Biochemist: The target is YjcQ protein from Bacillota, possibly just one domain: MDNFKIIYKILKTLEKAMDYDEFDARLISAETLGVSQNRWEAIMVMLQDEGYIEGISYVKSMGMRGVKLIDLKITLKGLEYLEENSFMKKAANLAKGIADLIP

The starting design is an 85-residue minibinder: NPSNMSKKEREEMENHLKELDILLGGLEGFFEKQAYVIKILEERGVPPTEESQAKVMAEIAKSYGIKTKEEVKEFYLKNFGIKIQ

Backbone model:
């Protein structure tokens, strides 16, 4: 659930950000999301590697490492993930099944 | 790094994030209840199908005094942010 929440917040916020010319990426920083910097960077790299986001790079320099945001955007595949989110569909289906059992 | 977002645009994004936090908190609570229900089914030796889960969850809802389909819909919208059609 924790990784799902983090990924969903990132992608949903980047979807909303399409309405604006620019957005403040601190809104989805590791600090804002309440996760370690290492976990946040791993998730961001994974999301880009799987094609859900674009516009990040991983920087290594003299013992410094980190994700650099160049032009962070959600991709079409990321939008499709949001539409096909199985957790949201599972919750809705279970809730409907419960309602159908109560007169 | 100064943002080019207007104050209004930033407020809209911050409100979006607040609403998203509420939704995800509700969903987390819902899936925590589901995990508890699955544990009950395992103790009963019953496979955790969608049907068996719904039956246990309905038992729990009835124990809270939820009596009608409309009350179920209101409960899940209010407490979990889940809209039932």
């Amino acid at each position: 659930m924790d990784n799902f929440k983090i990924i969903y917040k990132i992608l949903k916020t980047l979807e909303k950000a399409m309405d604006y010319d620019e957005f403040d990426a601190r809104l989805i920083s590791a600090e804002t999301l309440g996760v370690s910097q290492n976990r946040w960077e791993a998730i961001m790299v994974m999301l880009q590697d799987e094609g859900y986001i674009e516009g990040i790079s991983y920087v290594k320099s003299m013992g410094m490492r980190g994700v650099k945001l160049i032009d962070l955007k959600i991709t079409l595949k990321g939008l499709e993930y949001l539409e096909e989110n199985s957790f949201m569909k599972k919750a809705a289906n279970l809730a409907k099944g419960i309602a159908d059992l109560i007169p | 790094n100064p943002s080019n977002m207007s104050k209004k645009e930033r407020e809209e994004m911050e409100n979006h994030l607040k609403e998203l936090d509420i939704l995800l908190g509700g969903l987390e609570g819902f899936f925590e209840k589901q995990a508890y229900v699955i544990k009950i089914l395992e103790e009963r030796g019953v496979p955790p199908t969608e049907e068996s889960q719904a039956k246990v969850m309905a038992e729990i809802a009835k124990s809270y005094g939820i009596k009608t389909k409309e009350e179920v819909k209101e409960f899940y919208l209010k407490n979990f942010g889940i809209k039932i059609q």

How does it sit?

Structural biologist: Its first helix runs along the target from Tyr20 past Tyr8 to Leu94, while its second and third meet the target's C-terminal helix around Ile98. All structures and binding effects here are computed and would need experimental confirmation. Each step edits the template, the best binder so far.

Biochemist: Is it a worse binder after p.Leu27Asp and p.Lys55Tyr?

Structural biologist: Yes, it is predicted to bind worse, with no reliable pose. Binder Leu27 rests on target Met88, and binder Lys55 on target Leu101. Burying a charge against methionine may be costly, though either edit could be responsible.

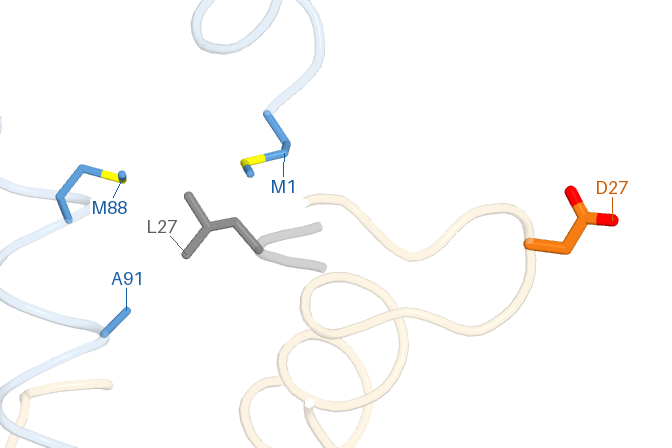
Here p.Leu27Asp is overlaid on the template's pose near target Met1, Met88 and Ala91, with the old side chain gray, the new orange and target residues blue. Only one of the repeated predictions is pictured each time, with dashes for its possible hydrogen bonds; the discussion ignores those that don't recur across predictions.

Biochemist: What do p.Met13Arg, p.Glu28Asp and p.Phe30Gln do to binding?

Structural biologist: They weaken predicted binding and leave the pose uncertain. Binder Met13 and Phe30 cover largely nonpolar target patches, around Ala17 and Leu94 respectively, which probably suit polar replacements poorly. Aspartate may also fall short of Glu28's salt bridge to target Lys5.

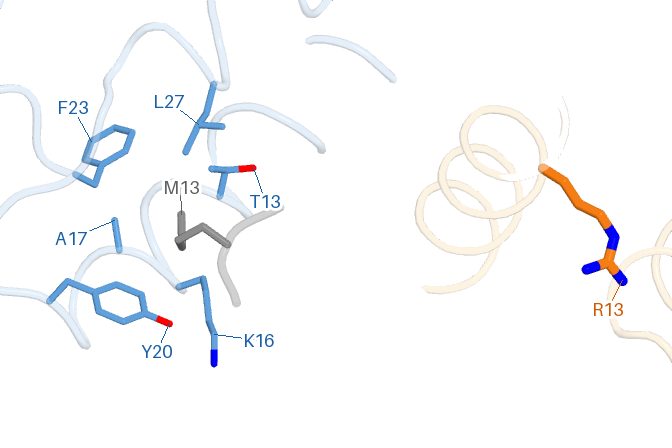
The p.Met13Arg edit is overlaid on the template's pose near target Ala17, Tyr20 and Leu27.

Biochemist: Should we expect improvement from p.Leu23Lys and p.Ile60Glu?

Structural biologist: Yes, a large predicted improvement, making this the template. Lysine keeps leucine's contact with target Met88, presumably through its hydrocarbon stem, and binder Met13 gains target Phe23. Neither residue at binder position 60 steadily touches the target. The contacts hardly explain so large a gain.

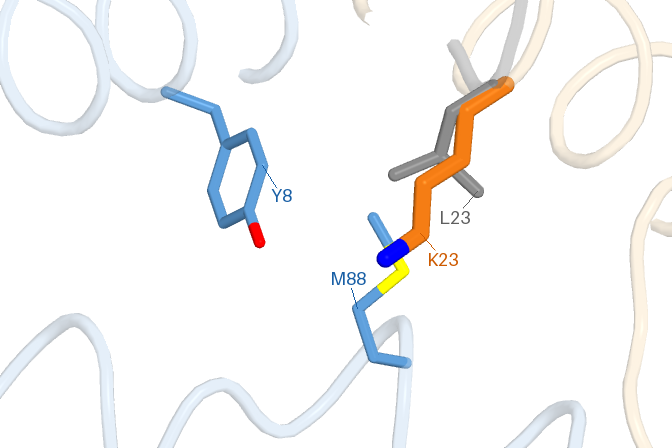
The p.Leu23Lys edit appears with target Tyr8 and Met88.

Biochemist: Keep, cut or indifferent: p.Glu28Gln, p.Ala54Phe and p.Lys67Phe?

Structural biologist: Cut; predicted binding worsens sharply, without a trustworthy pose. Glutamine lacks the charge that pairs with target Lys5, and phenylalanine may crowd target Ile98, where binder Ala54 sits. Binder Lys67 only grazes the target's tail.

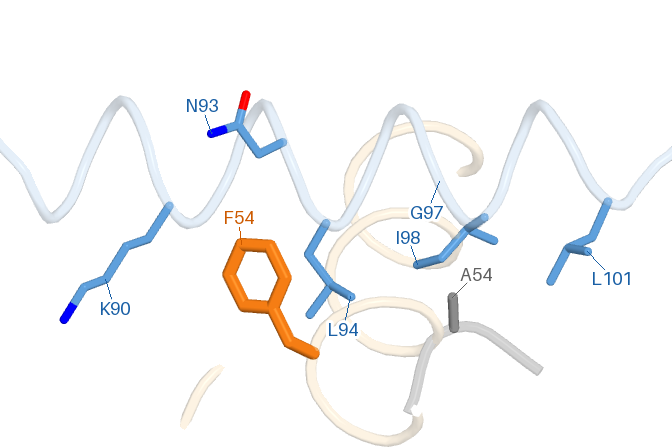
The p.Ala54Phe edit is overlaid on the template's pose near target Leu94, Gly97 and Ile98.

Biochemist: Up, down or flat for p.His16Asn, p.Leu20Gln and p.Phe31Tyr?

Structural biologist: Up in the prediction, and all three carry forward. Binder Gln20 retains packing on target Tyr8 and Lys12 and adds a hydrogen bond to target Thr13. Binder Tyr31 still lies against target Phe87 and Ala91 but now hydrogen-bonds to their backbone. Binder Asn16 keeps only target Lys16. Adding polar bonds to existing packing plausibly helps.

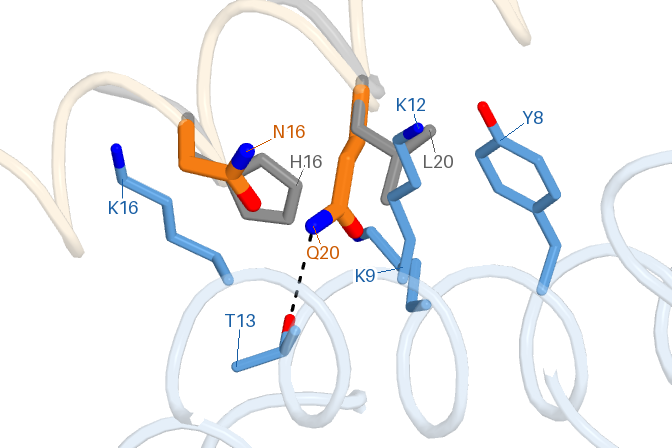
The p.Leu20Gln and p.His16Asn edits appear with target Tyr8, Lys12, Thr13 and Lys16.

Biochemist: Do p.Lys55Asp, p.Val72Leu and p.Tyr76Phe weaken or strengthen binding?

Structural biologist: They greatly weaken it in the model, and no dependable pose emerges. The original residues all meet the target's nonpolar stretch from Ala95 to Ile102. Aspartate offers little to pack on target Leu101, leucine may be too bulky, and phenylalanine loses a hydroxyl; their effects cannot be separated.

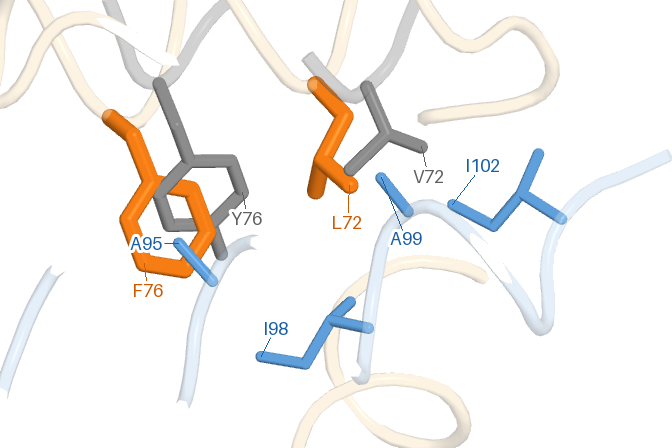
The p.Val72Leu and p.Tyr76Phe edits appear with target Ala95, Ile98, Ala99 and Ile102.

Biochemist: Is the binder worse after p.Glu12Asp, p.Lys23Leu and p.Gln34Glu?

Structural biologist: Yes, predicted binding falls. Yet the new acids add salt bridges to target Lys16 and Lys90, and the restored leucine reaches target Tyr8, which binder Gln20 loses. Extra contacts evidently guarantee nothing, and these leave the decline unexplained.

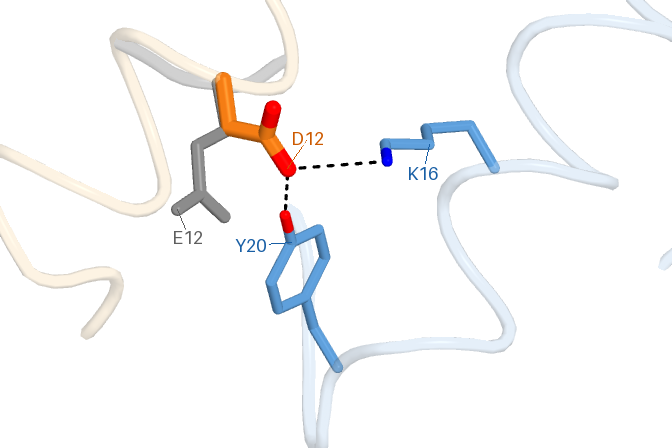
The p.Glu12Asp edit appears with target Lys16 and Tyr20.

Biochemist: What happens to binding with p.Tyr36Asp, p.Lys67Arg and p.Val72Ala?

Structural biologist: It is predicted to strengthen, giving a new template. Binder Ala72 keeps target Ala99 but releases Ile102, while binder Phe30 gains target Ile98. The smaller residue may let the helices settle together. However, binder Asp36, without steady target contact, or Arg67, brushing the target's tail, could contribute.

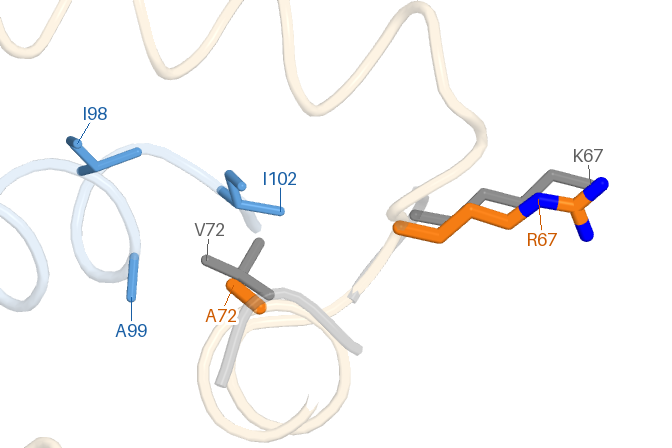
The p.Val72Ala and p.Lys67Arg edits appear with target Ile98, Ala99 and Ile102.

Biochemist: Would you expect p.Asp21Ile and p.Lys23Arg to improve it?

Structural biologist: No, expect a steep decline, with the pose unresolved. Isoleucine cannot replace binder Asp21's salt bridge to target Lys9, and arginine's broader tip may fit poorly beside target Met88.

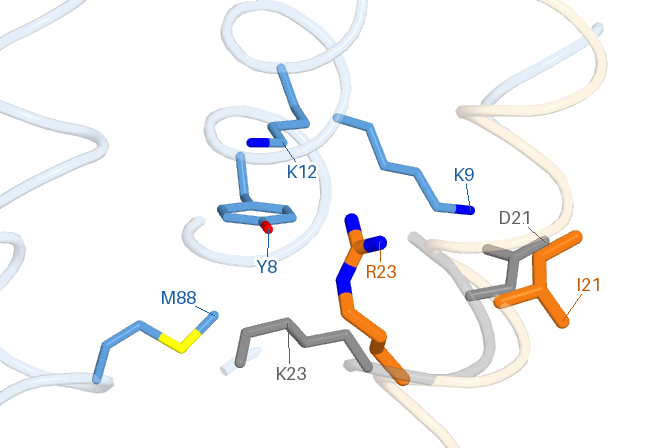
The p.Lys23Arg and p.Asp21Ile edits are overlaid on the template's pose near target Lys9 and Met88.

Biochemist: Your call on p.Gln20Glu, p.Glu28Asn and p.Gln34Val?

Structural biologist: Cut; computed binding is far worse. Binder Glu20 trades the hydrogen bond to target Thr13 for one to Tyr8 and packs less widely. Binder Asn28 touches target Lys5 without a salt bridge, while Val34 retains target Leu94. The disrupted polar pairings are plausible causes.

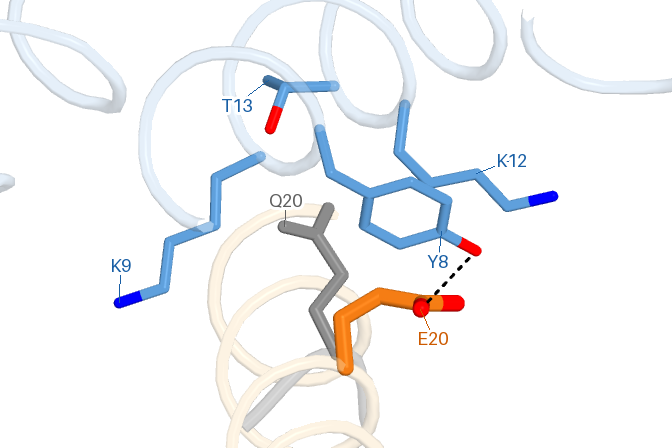
The p.Gln20Glu edit appears with target Tyr8, Lys9, Lys12 and Thr13.

Biochemist: Which way does binding go with p.Gln20Leu, p.Lys23His and p.Ala72Val?

Structural biologist: Down, by prediction. Leucine preserves packing but cannot hydrogen-bond to target Thr13, and histidine still meets target Met88. Valine regains target Ile102, yet binder Phe30 loses target Ala95 and Ile98, and binder Lys69 loses its salt bridge to target Asp100. That fits the idea that position 72 needs to be small.

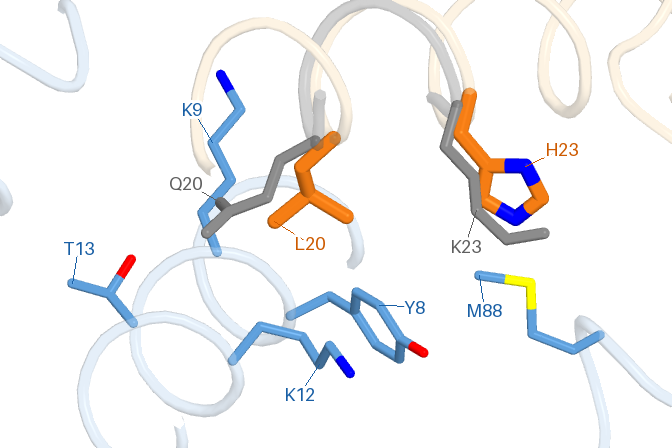
The p.Gln20Leu and p.Lys23His edits appear with target Tyr8, Thr13 and Met88.

Biochemist: Is binding weaker or stronger with p.Arg10Asn, p.Lys62Ile and p.Arg67Glu?

Structural biologist: Weaker, the model says. Asparagine escapes binder Arg10's like-charge neighbor, target Arg26, but sacrifices the salt bridge to target Asp24, perhaps a poor trade. Binder Ile62 scarcely reaches target Ile102, where lysine packed, and Glu67 stays peripheral. The bond to target Thr13 also disappears.

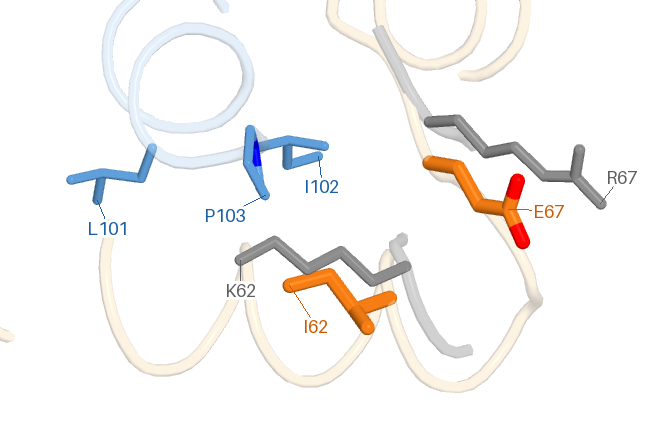
The p.Lys62Ile and p.Arg67Glu edits appear with target Leu101, Ile102 and Pro103.

Biochemist: Do p.Pro2Phe and p.Gln20Glu make it a worse binder?

Structural biologist: Yes, it is expected to bind worse. Phenylalanine reaches target Arg26, where proline had no steady contact, but glutamate keeps only target Lys12, losing Tyr8, Lys9 and Thr13. Despite nearby lysines it forms no salt bridge, suggesting that glutamine's hydrogen-donating amide suits this spot better.

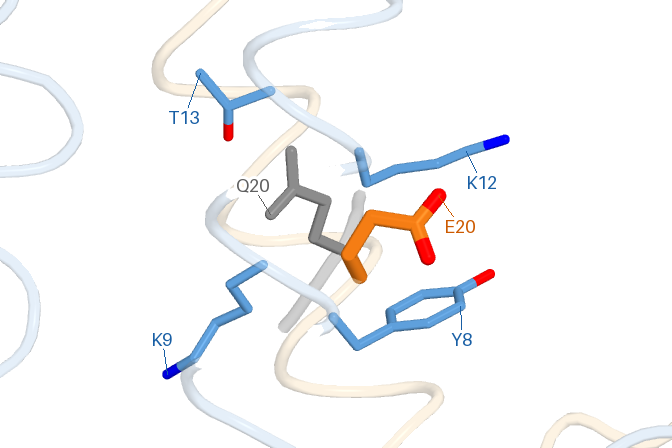
The p.Gln20Glu edit is shown beside target Tyr8, Lys9, Lys12 and Thr13.

Biochemist: What do p.Glu9Lys, p.Leu24Thr and p.Lys62Met do?

Structural biologist: They weaken predicted binding severely, leaving no convincing pose. Binder Leu24 nestles among target Phe4, Lys5, Tyr8 and Lys9, a space that short, polar threonine probably underfills. The other edits alter residues touching target Tyr20 and Ile102 and may share responsibility.

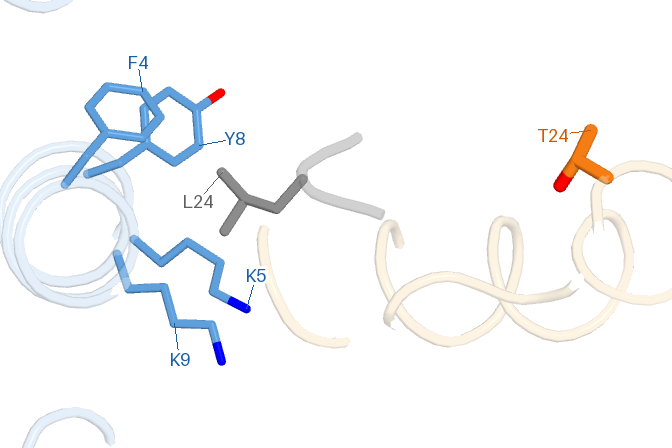
The p.Leu24Thr edit is overlaid on the template's pose near target Phe4, Lys5, Tyr8 and Lys9.

Biochemist: Should we expect a gain from p.Ser3Arg and p.Ala54Tyr?

Structural biologist: No, expect a large drop. Arginine contacts target Glu22 where serine touched Asp24. Tyrosine spreads beyond target Ile98 to Leu94, Gly97 and Leu101, but binder Phe30 loses target Ile98 and binder Gln34 loses target Leu94. The ring seems to displace its neighbors.

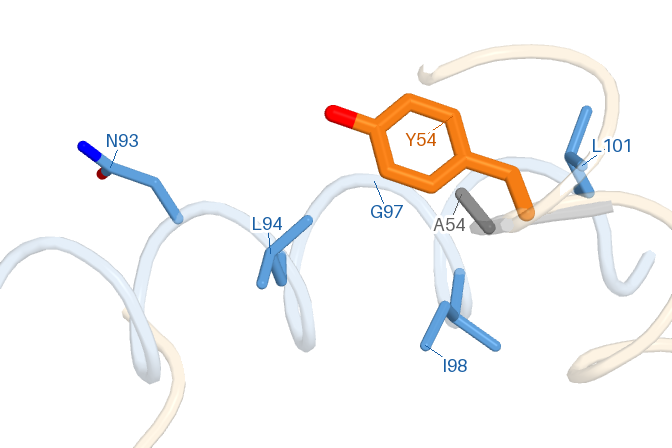
The p.Ala54Tyr edit appears with target Leu94, Gly97, Ile98 and Leu101.

Biochemist: Keep, cut or indifferent: p.Glu9Lys, p.Glu14Gln and p.Ala54Lys?

Structural biologist: Cut; modelled binding worsens. Binder Lys9 retains target Tyr20 and binder Gln14 moves onto target Leu27, but the bond to target Thr13 goes. Binder Lys54 extends to target Leu94 and Gly97, bringing charge to a nonpolar surface. Every enlargement there accompanies a decline, though always alongside other edits.

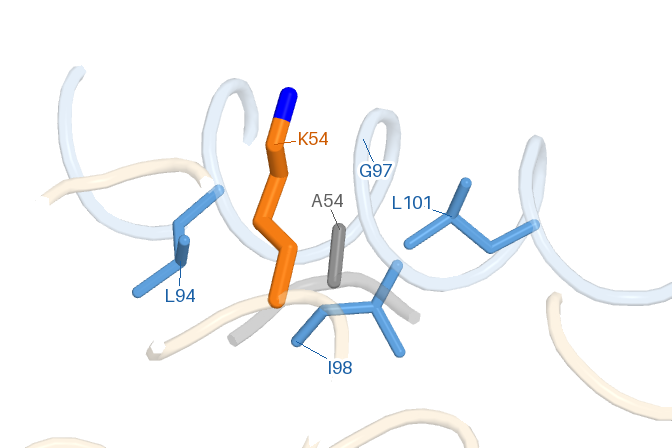
The p.Ala54Lys edit appears with target Leu94, Gly97, Ile98 and Leu101.

Biochemist: Up, down or flat for p.Met13Asn, p.Tyr31Leu and p.Tyr76Ile?

Structural biologist: Far down in the prediction. Asparagine hydrogen-bonds to target Thr13 and the backbone of target Leu27, but abandons methionine's packing on target Lys16, Ala17, Tyr20 and Phe23. Leucine gives up tyrosine's backbone bonds and touches only target Met1. Isoleucine keeps target Ala95 and Ile98, so the first two edits seem likelier causes.

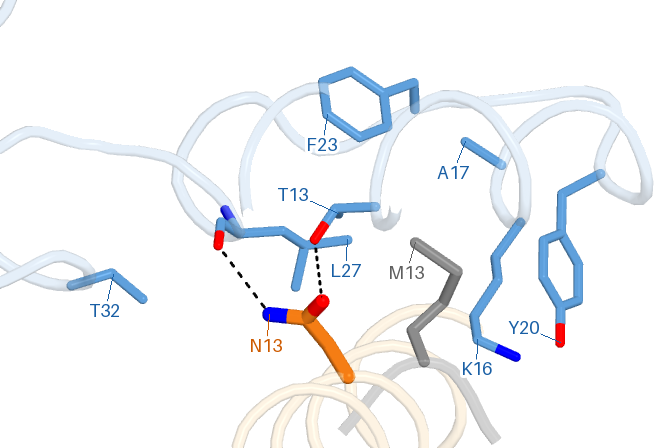
The p.Met13Asn edit appears with target Thr13, Ala17, Tyr20, Phe23 and Leu27.

Biochemist: Which design comes out best?

Structural biologist: The template carrying p.His16Asn, p.Leu20Gln, p.Leu23Lys, p.Phe31Tyr, p.Tyr36Asp, p.Ile60Glu, p.Lys67Arg and p.Val72Ala. It has a confidently modelled interface and is predicted to bind far better than the starting design: NPSNMSKKEREEMENNLKEQDIKLGGLEGFYEKQADVIKILEERGVPPTEESQAKVMAEEAKSYGIRTKEEAKEFYLKNFGIKIQ

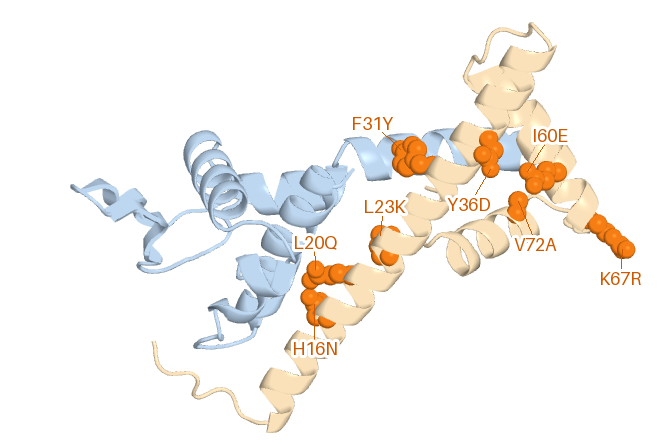
The final complex shows the target in pale blue, the binder in pale orange and side chains differing from the start as orange spheres.

Biochemist: So what does this target want?

Structural biologist: Edits come in groups, so individual preferences are inferences. The predictions favor hydrophobic binder residues at Met13, Leu24, Leu27 and Phe30, covering the target around Tyr20, Tyr8, Met88 and Leu94 respectively. They favor binder Gln20 and Tyr31, which both pack and hydrogen-bond, and lysine at 23. Binder Arg10, Asp21, Glu28 and Lys69 supply charges complementing target Asp24, Lys9, Lys5 and Asp100. Against the target's C-terminal helix, small alanines at binder positions 54 and 72 fare best. Avoid bulk there, an acid at binder position 20, polar replacements for the hydrophobic anchors, and new contacts that cost established ones.